# Shaping a helical minibinder against a response regulatory domain

A phenylalanine on one of the target's helices is the landmark of this site, where it met three side chains of the starting binder. The target is a response regulatory domain-containing protein, and the binder is a helical miniprotein of 76 residues. All structures and effects described here are computed, so each outcome reflects a prediction rather than an experiment.

Target sequence: MTESLEPIHILLVEDDPGDVLMTQEAFEHHKIRNTLSVVSDGEQALQFLRREAPFEDAERPGLILLDLNLPRKDGREVLSEVKASPELRTIPVVVLTTSEAEEDILRSYDLHANAYVTKPVDFDRFIDVVRQIDNFFVTVVKLPR

Starting binder: HLSEEELERIAREFLRRQLQREVRRYREAAAAGDTSEMRHVRNLLEVRVVLLDAYEGYPVAREARAKVAAVLKERQ

Predicted complex (target, then binder):
Amino acid sequence: MTESLEPIHILLVEDDPGDVLMTQEAFEHHKIRNTLSVVSDGEQALQFLRREAPFEDAERPGLILLDLNLPRKDGREVLSEVKASPELRTIPVVVLTTSEAEEDILRSYDLHANAYVTKPVDFDRFIDVVRQIDNFFVTVVKLPR
Amino acid sequence: HLSEEELERIAREFLRRQLQREVRRYREAAAAGDTSEMRHVRNLLEVRVVLLDAYEGYPVAREARAKVAAVLKERQ
């Protein structure tokens, strides 16, 4: 029995240092082995995803966690650009919300997010999403072809 | 060591079981009036669509994609 396959890389787009720390601590608490990269604004997020300087060596993420309230480049702009790009639109995007009420409002704007997760109270549901993606890669993608 | 055909069969069965589990979770949440859980299960299905679309060159992914689309249409 081999556990040789690496878990997906996760990109967190979040400008609030407290929320970043809370997310990192939640990963540790839940013993999540996935690598978490953090960028603090939308411009850096797109540079990371496009492997533009200084992110030339960035690993392609298998999941994007996106806070829509970002400085400089609106998180909605990031989401729009990701979904418009043939190379990037295959990466699931999860929008981080503060409540189910906020989620309902955001869904009403048809932002094309793939999922929503409430910070930080719904972390168990976030774990469901991460494990679903990891399991997909282990069973469907990384099979010998 | 398993053949490519055996590995594809395993992947197909895995995806089928996962979809059945998600459908069951949704039905149970609906019966309990748990709209938060219904919303979450729908989120899981939407993520699955993105992943399956990304790998549409794989026959097992195309087959699974059609099944997930049908489930999402029924759950609207």

The binder's second helix ran from a charged region around target Glu100, Arg107 and Arg125 to a nonpolar patch formed by target Pro92, Ile133, Phe137 and the landmark Phe136. Its first helix lay alongside, reaching from target Asp128 to Pro144. Each mutant was made from the running best, initially the starting binder, and compared with it. Mutations always refer to the binder.

## 1. F14H/L52M/R75L

F14H/L52M/R75L was predicted to be neutral and was not kept. In helix 1, Phe14 had rested against target Asn135 and Thr139, while histidine reached only Thr139. Met52 in helix 2 preserved leucine's contact with target Phe136, and position 75 in helix 3 stayed out of the interface.

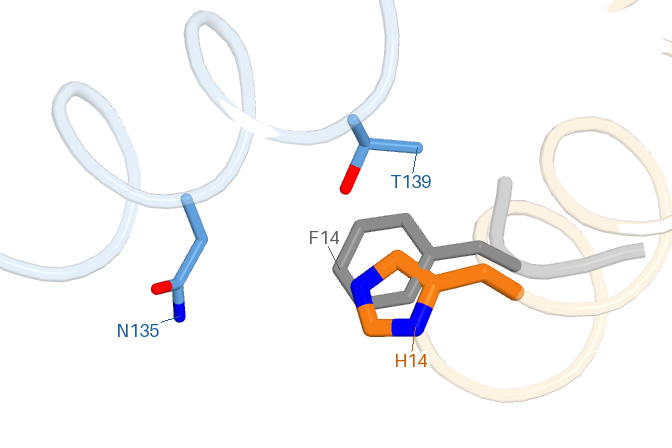
F14H beside target Asn135 and Thr139, with the old side chain gray, the new one orange and target residues blue. Here and below, any dashes link polar atoms that lie close in one sampled model; only those that persist from model to model count as bonds in the text.

## 2. N43Q/R48D

Predicted affinity fell with N43Q/R48D, both in helix 2. Gln43 kept asparagine's hydrogen bond to the backbone of target Tyr116 but lost the one to Arg107, perhaps because its amide reached too far. Asp48 hydrogen-bonded to target Gln132, against which arginine had packed. Either mutation could have been responsible.

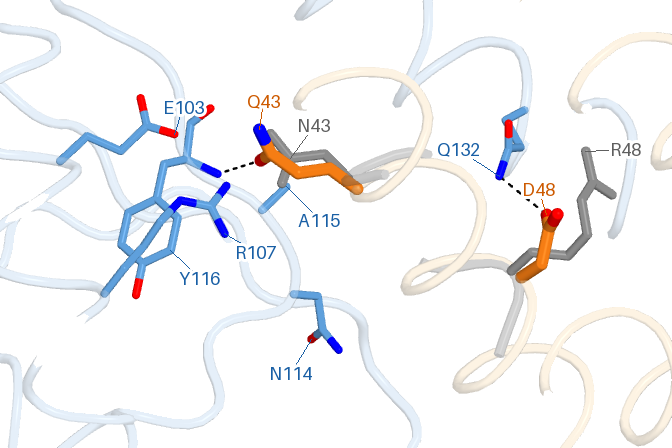
N43Q/R48D with target Arg107, Ala115, Tyr116 and Gln132.

## 3. E37I/V47F/V50M

E37I/V47F/V50M was predicted to be strongly deleterious, and the binder could not be placed reliably. In helix 2, Glu37 had formed a salt bridge with target Arg125, while Val47 and Val50 both touched target Pro92. Losing the charge and crowding the proline are both plausible causes.

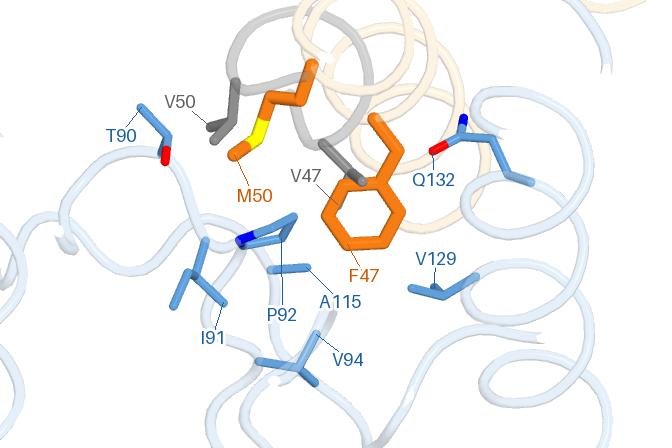
V47F/V50M laid onto the earlier design's pose, near target Thr90, Pro92, Ala115 and Gln132.

## 4. F14T/R39N/L44W

With F14T/R39N/L44W, predicted binding was greatly reduced, leaving no dependable model of the complex. Besides shrinking Phe14, the mutant removed the helix 2 arginine that had paired with target Glu100, Glu103 and Asp104. It also put a bulky ring where Leu44 had fitted against target Asp128, Val129 and Gln132. Any of these may have contributed.

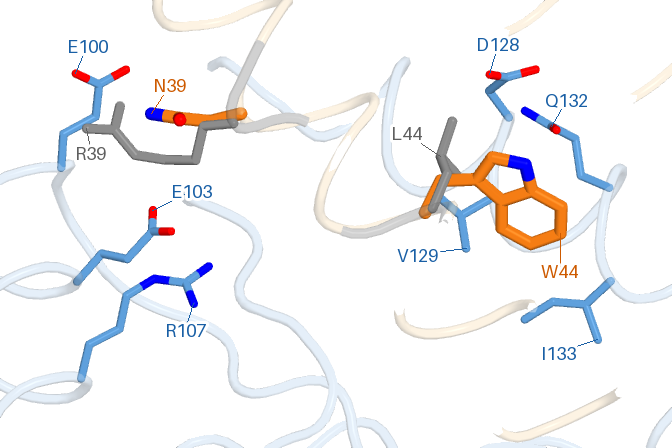
L44W/R39N with target Glu100, Glu103, Asp128, Val129 and Gln132.

## 5. L15F

L15F alone made predicted affinity fall sharply. In helix 1, leucine had touched target Val140, and phenylalanine reached Phe136 and Thr139 as well. However, binder Phe14, Arg48 and Tyr55 lost contact with target Asn135, Gln132 and Val141, respectively. The ring may have gained its contacts by displacing its neighbors.

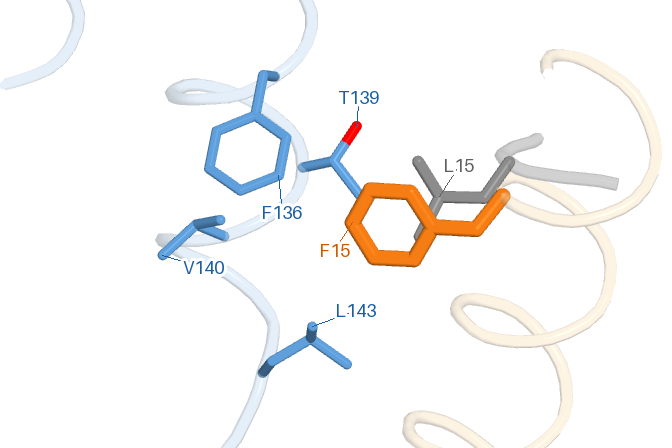
L15F among target Phe136, Thr139, Val140 and Leu143.

## 6. E8D/E37D

E8D/E37D was predicted to be deleterious. Position 8 in helix 1 had no lasting target contact in either form. Asp37 only grazed target Arg125, where glutamate had made a salt bridge. Aspartate has the same charge but is one carbon shorter, which suggests that reach mattered.

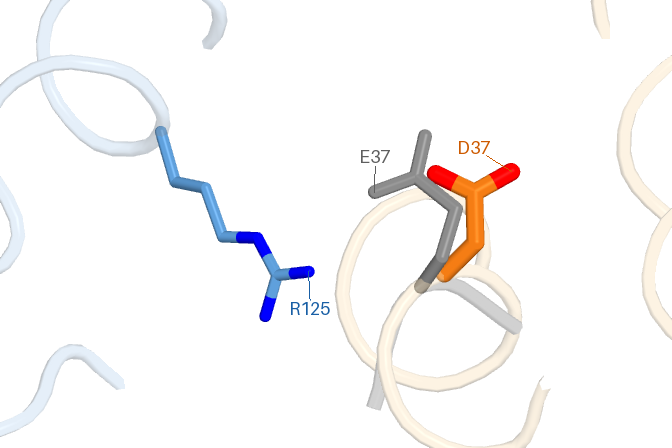
E37D beside target Arg125.

## 7. L44N

Predicted binding was much reduced by L44N. Leucine had lain against target Asp128, Val129 and Gln132, with a backbone hydrogen bond to Gln132, whereas asparagine retained only Val129. The binder shifted, and its Phe14 moved from target Asn135 and Thr139 to Phe136. Leucine's nonpolar bulk probably helped to seat helix 2.

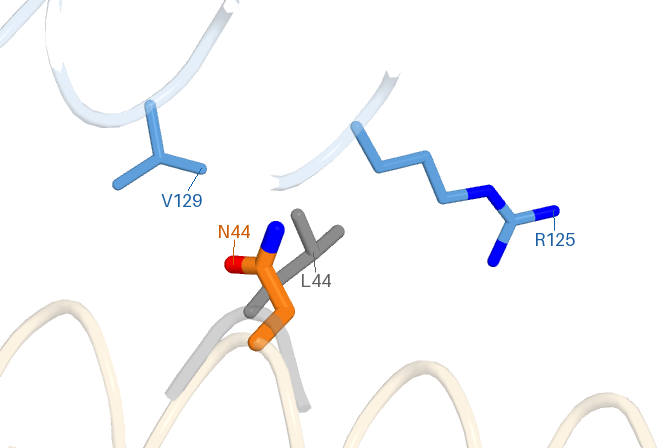
L44N near target Arg125 and Val129, with the old binder laid onto the new pose.

## 8. L15V/L51I/A54Q

Predicted affinity fell steeply for L15V/L51I/A54Q, and the binding arrangement became uncertain. In helix 2, Leu51 had nestled among target Pro92, Ile133, Phe136 and Phe137, and Ala54 against target Thr90. Branching nearer the backbone at 15 and 51, or extra bulk at 54, may have spoiled the fit.

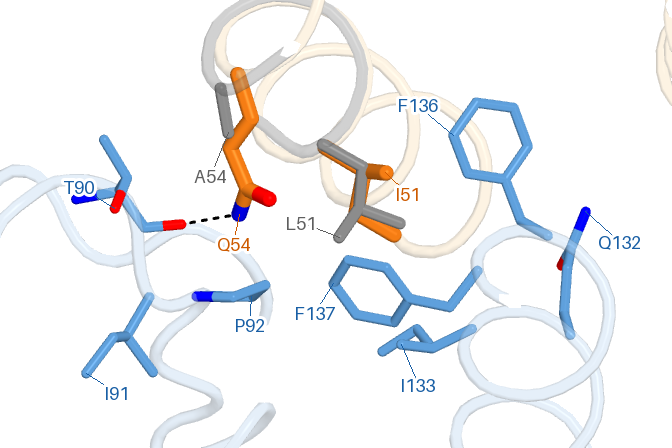
L51I/A54Q with target Thr90, Pro92, Ile133, Phe136 and Phe137.

## 9. V47I

V47I was predicted to be beneficial, and this mutant became the running best. Valine had touched target Pro92, Gln132 and Ile133. Isoleucine gave up Gln132 but kept the other two and added target Ala115 and Val129. Its extra carbon appears to have filled spare room in a nonpolar pocket.

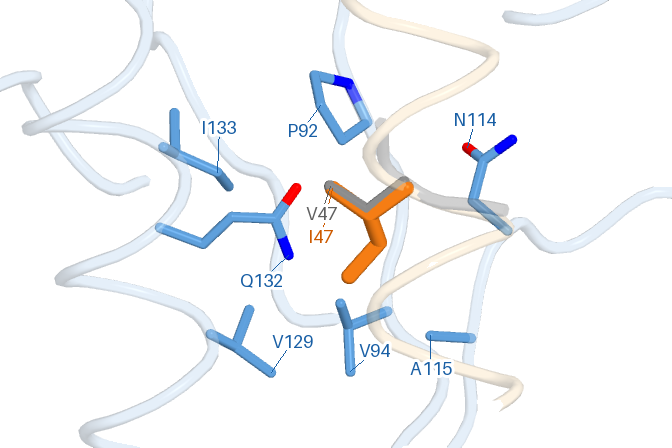
V47I among target Pro92, Ala115, Val129, Gln132 and Ile133.

## 10. F14S/Y55I

Predicted affinity rose with F14S/Y55I, and both mutations were carried forward. Phe14 had covered target Asn135, Thr139 and Val140, whereas serine hydrogen-bonded to Thr139. Late in helix 2, Ile55 kept tyrosine's contact with target Phe136 and exchanged Phe137 and Val141 for Val140 and Leu143. Binder Glu8, Ala11 and Leu15 also gained contacts. Smaller side chains may have let helix 1 settle closer, though neither mutation was tested alone.

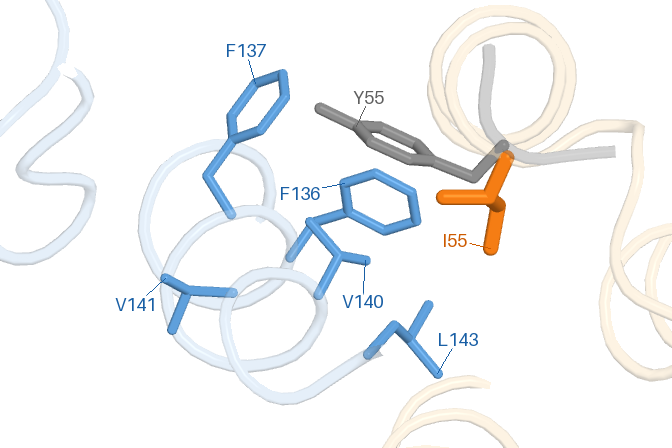
Y55I with target Phe136, Phe137, Val140, Val141 and Leu143.

## 11. L7Y/L52M/Y58I

L7Y/L52M/Y58I reduced predicted binding. In the binder's loop, Tyr58 had leaned on target Leu143 and hydrogen-bonded to the backbone of Pro144. Isoleucine, shorter and without a hydroxyl, did neither. Met52 lost touch with target Phe136, while position 7 in helix 1 still only brushed target Lys142. The lost loop contacts are a plausible but unisolated cause.

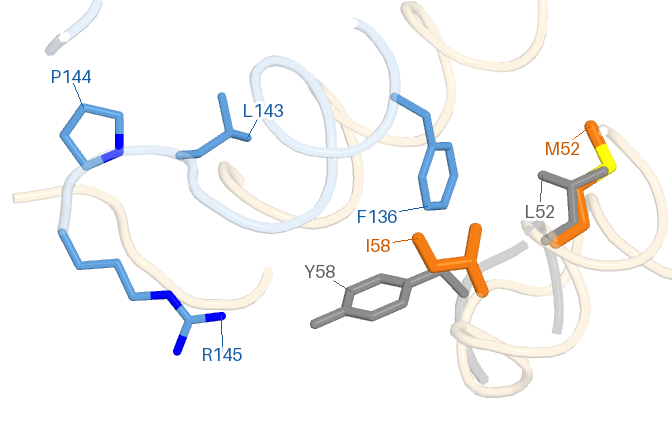
Y58I/L52M with target Phe136, Leu143, Pro144 and Arg145.

## 12. L51V

The single mutation L51V was predicted to be highly deleterious. Leucine had spanned target Pro92, Ile133, Phe136 and Phe137, but valine reached only Ile133. Binder Glu22 also lost its hydrogen bond to target Gln132. This patch seems to need leucine's length as well as its nonpolar character.

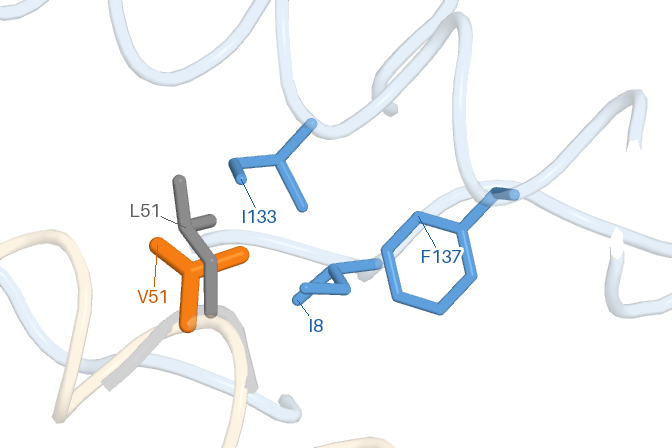
L51V near target Ile133 and Phe137, with the old binder laid onto the new pose.

## 13. L7Q

Predicted binding was essentially unchanged by L7Q, so the running best stood. Leucine and glutamine alike made only glancing contact with target Lys142, probably leaving little to gain or lose.

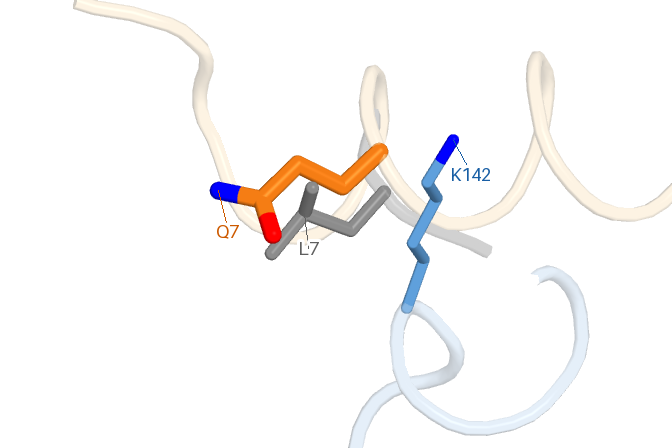
L7Q beside target Lys142.

## 14. L44D

L44D caused a large fall in predicted affinity. Aspartate kept the contacts with target Gln132 and formed a salt bridge with Arg125, but gave up leucine's packing against Asp128 and Val129. Binder Arg25 and Ser36 lost their polar links to target Asp128 and Arg125, respectively. As with L44N, a polar group seemed a poor substitute for leucine, even with a charged partner available.

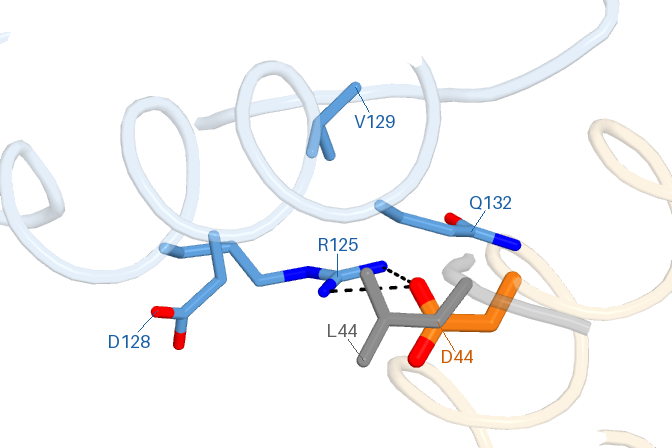
L44D among target Arg125, Asp128, Val129 and Gln132.

## 15. E4D/R25Y/L52M

Predicted binding improved with E4D/R25Y/L52M, which became the running best. In helix 1, Asp4 touched target Pro144 as glutamate had, while Tyr25 lost arginine's salt bridge to target Asp128 and found no steady partner. Met52 only skimmed target Phe136, where leucine had packed, and binder Ile47 gained contact with target Gln132. These contacts do not readily explain the improvement.

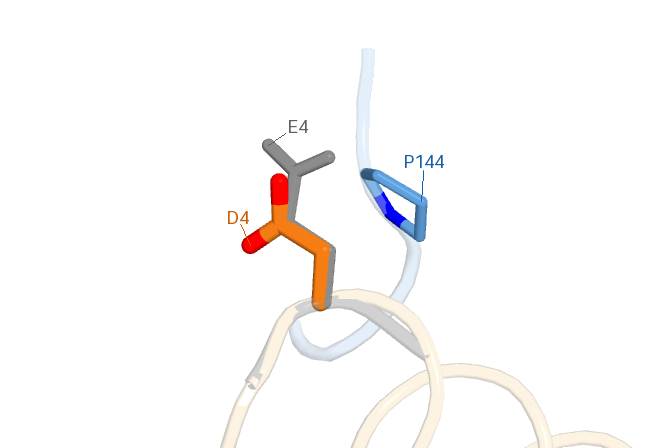
E4D beside target Pro144.

## 16. L7Q

On the new running best, L7Q was again predicted to be neutral and was not retained. Leu7 now rested against target Lys142, and glutamine loosened that contact, which apparently contributed little.

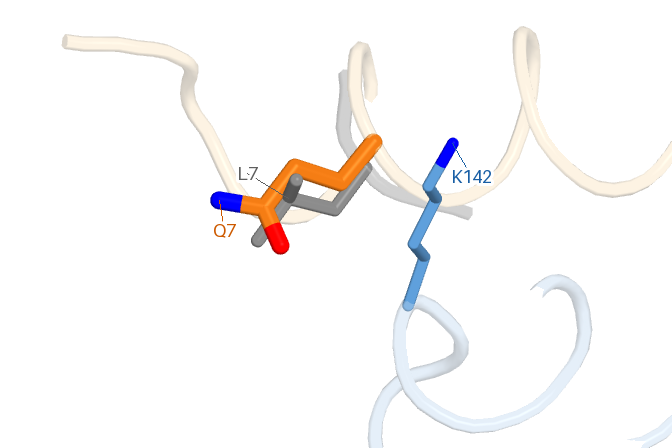
L7Q with target Lys142.

## 17. A11S/I47K/Y58V

A11S/I47K/Y58V was predicted to be severely deleterious, with no trustworthy placement of the binder. Ala11 in helix 1 and Tyr58 had both touched target Leu143, and Ile47 had filled the pocket lined by target Pro92, Ala115, Val129 and Ile133. Burying a lysine there would probably be costly, although the other mutations may have shared the blame.

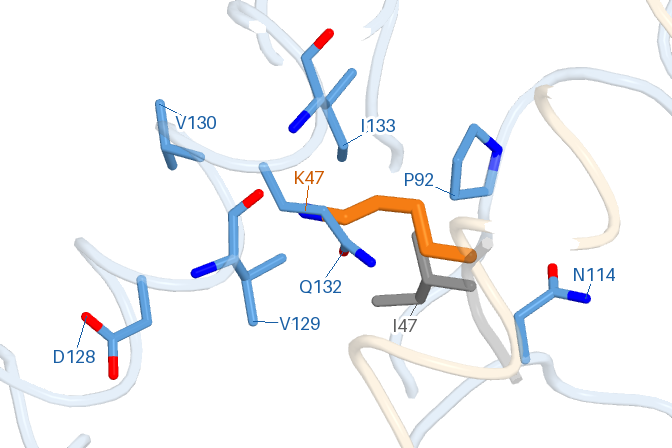
I47K laid onto the earlier design's pose, near target Pro92, Val129, Gln132 and Ile133.

## 18. H40F

Predicted affinity fell far with H40F. In helix 2, histidine had lain against target Arg125 and Asp128 and hydrogen-bonded to the aspartate. Phenylalanine kept the packing and added target Val129, but its ring cannot make that bond. Leaving the carboxylate against a nonpolar ring likely outweighed the added contact.

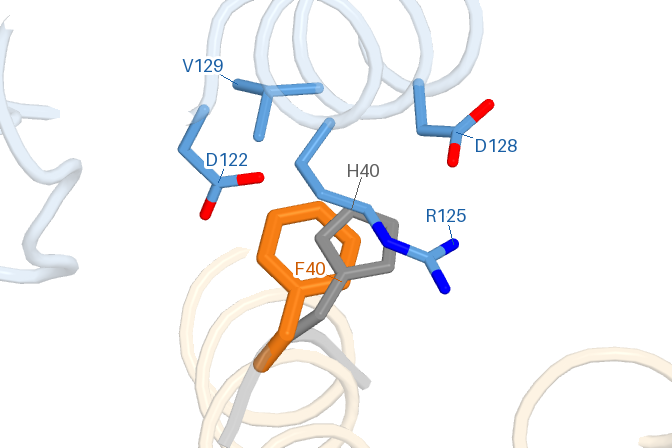
H40F with target Asp122, Arg125, Asp128 and Val129.

## 19. I10S/L51S/E56L

For I10S/L51S/E56L, predicted binding was drastically reduced, and no reliable complex emerged. Ile10 in helix 1 and Glu56 in the loop had scarcely reached target Lys142 and Arg89, respectively. Given L51V, a small polar serine facing the target's nonpolar patch is the likeliest cause, though it was not tested alone.

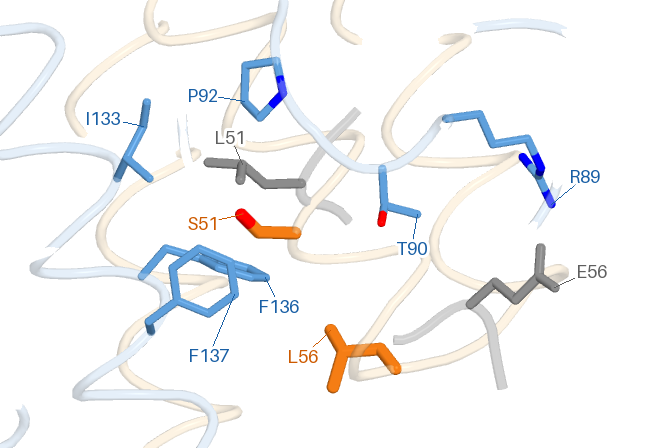
L51S/E56L laid onto the earlier design's pose, near target Arg89, Pro92, Ile133, Phe136 and Phe137.

## The overall best design

The best design was mutant 15, whose predicted binding was greatly improved over the start. It carried E4D/F14S/R25Y/V47I/L52M/Y55I.

Final binder: HLSDEELERIARESLRRQLQREVRYYREAAAAGDTSEMRHVRNLLEIRVVLMDAIEGYPVAREARAKVAAVLKERQ

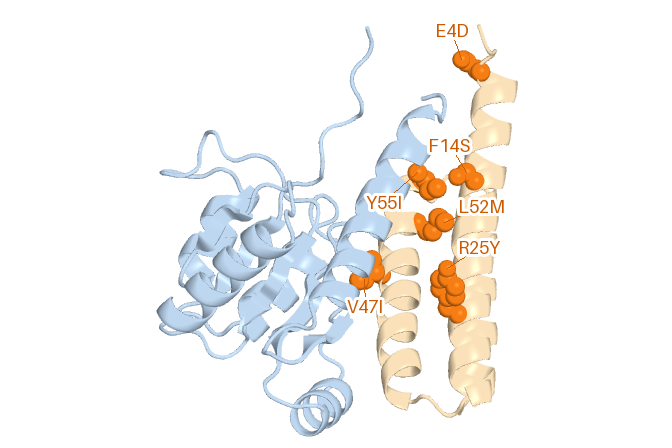
The whole final complex, with the target pale blue, the binder pale orange and side chains that differ from the start as orange spheres.

## What this target wants from a binder

The predictions favored a closely fitted nonpolar ridge on binder helix 2: leucine at 44 against target Val129, isoleucine at 47 between target Pro92, Ala115 and Ile133, and leucine at 51 reaching target Phe136 and Phe137. Beside this ridge, they favored histidine at 40, which can hydrogen-bond to target Asp128.

Evidence from combined mutations was less direct. It supported keeping binder Glu37 opposite target Arg125, binder Arg39 at the acidic cluster around target Glu103, and binder Asn43 and Tyr58 as hydrogen-bonding partners. Ser14 and Ile55 were favored as a pair, and Asp4, Tyr25 and Met52 as a group, while position 7 tolerated glutamine.

The predictions argued against small polar or acidic residues at binder position 44, a shorter side chain at 51, and phenylalanine at 15 or 40. More tentatively, they disfavored a ring or a charge at 47. Touching more of the target was not enough to raise predicted affinity: the size and polarity of each side chain also had to suit its surroundings.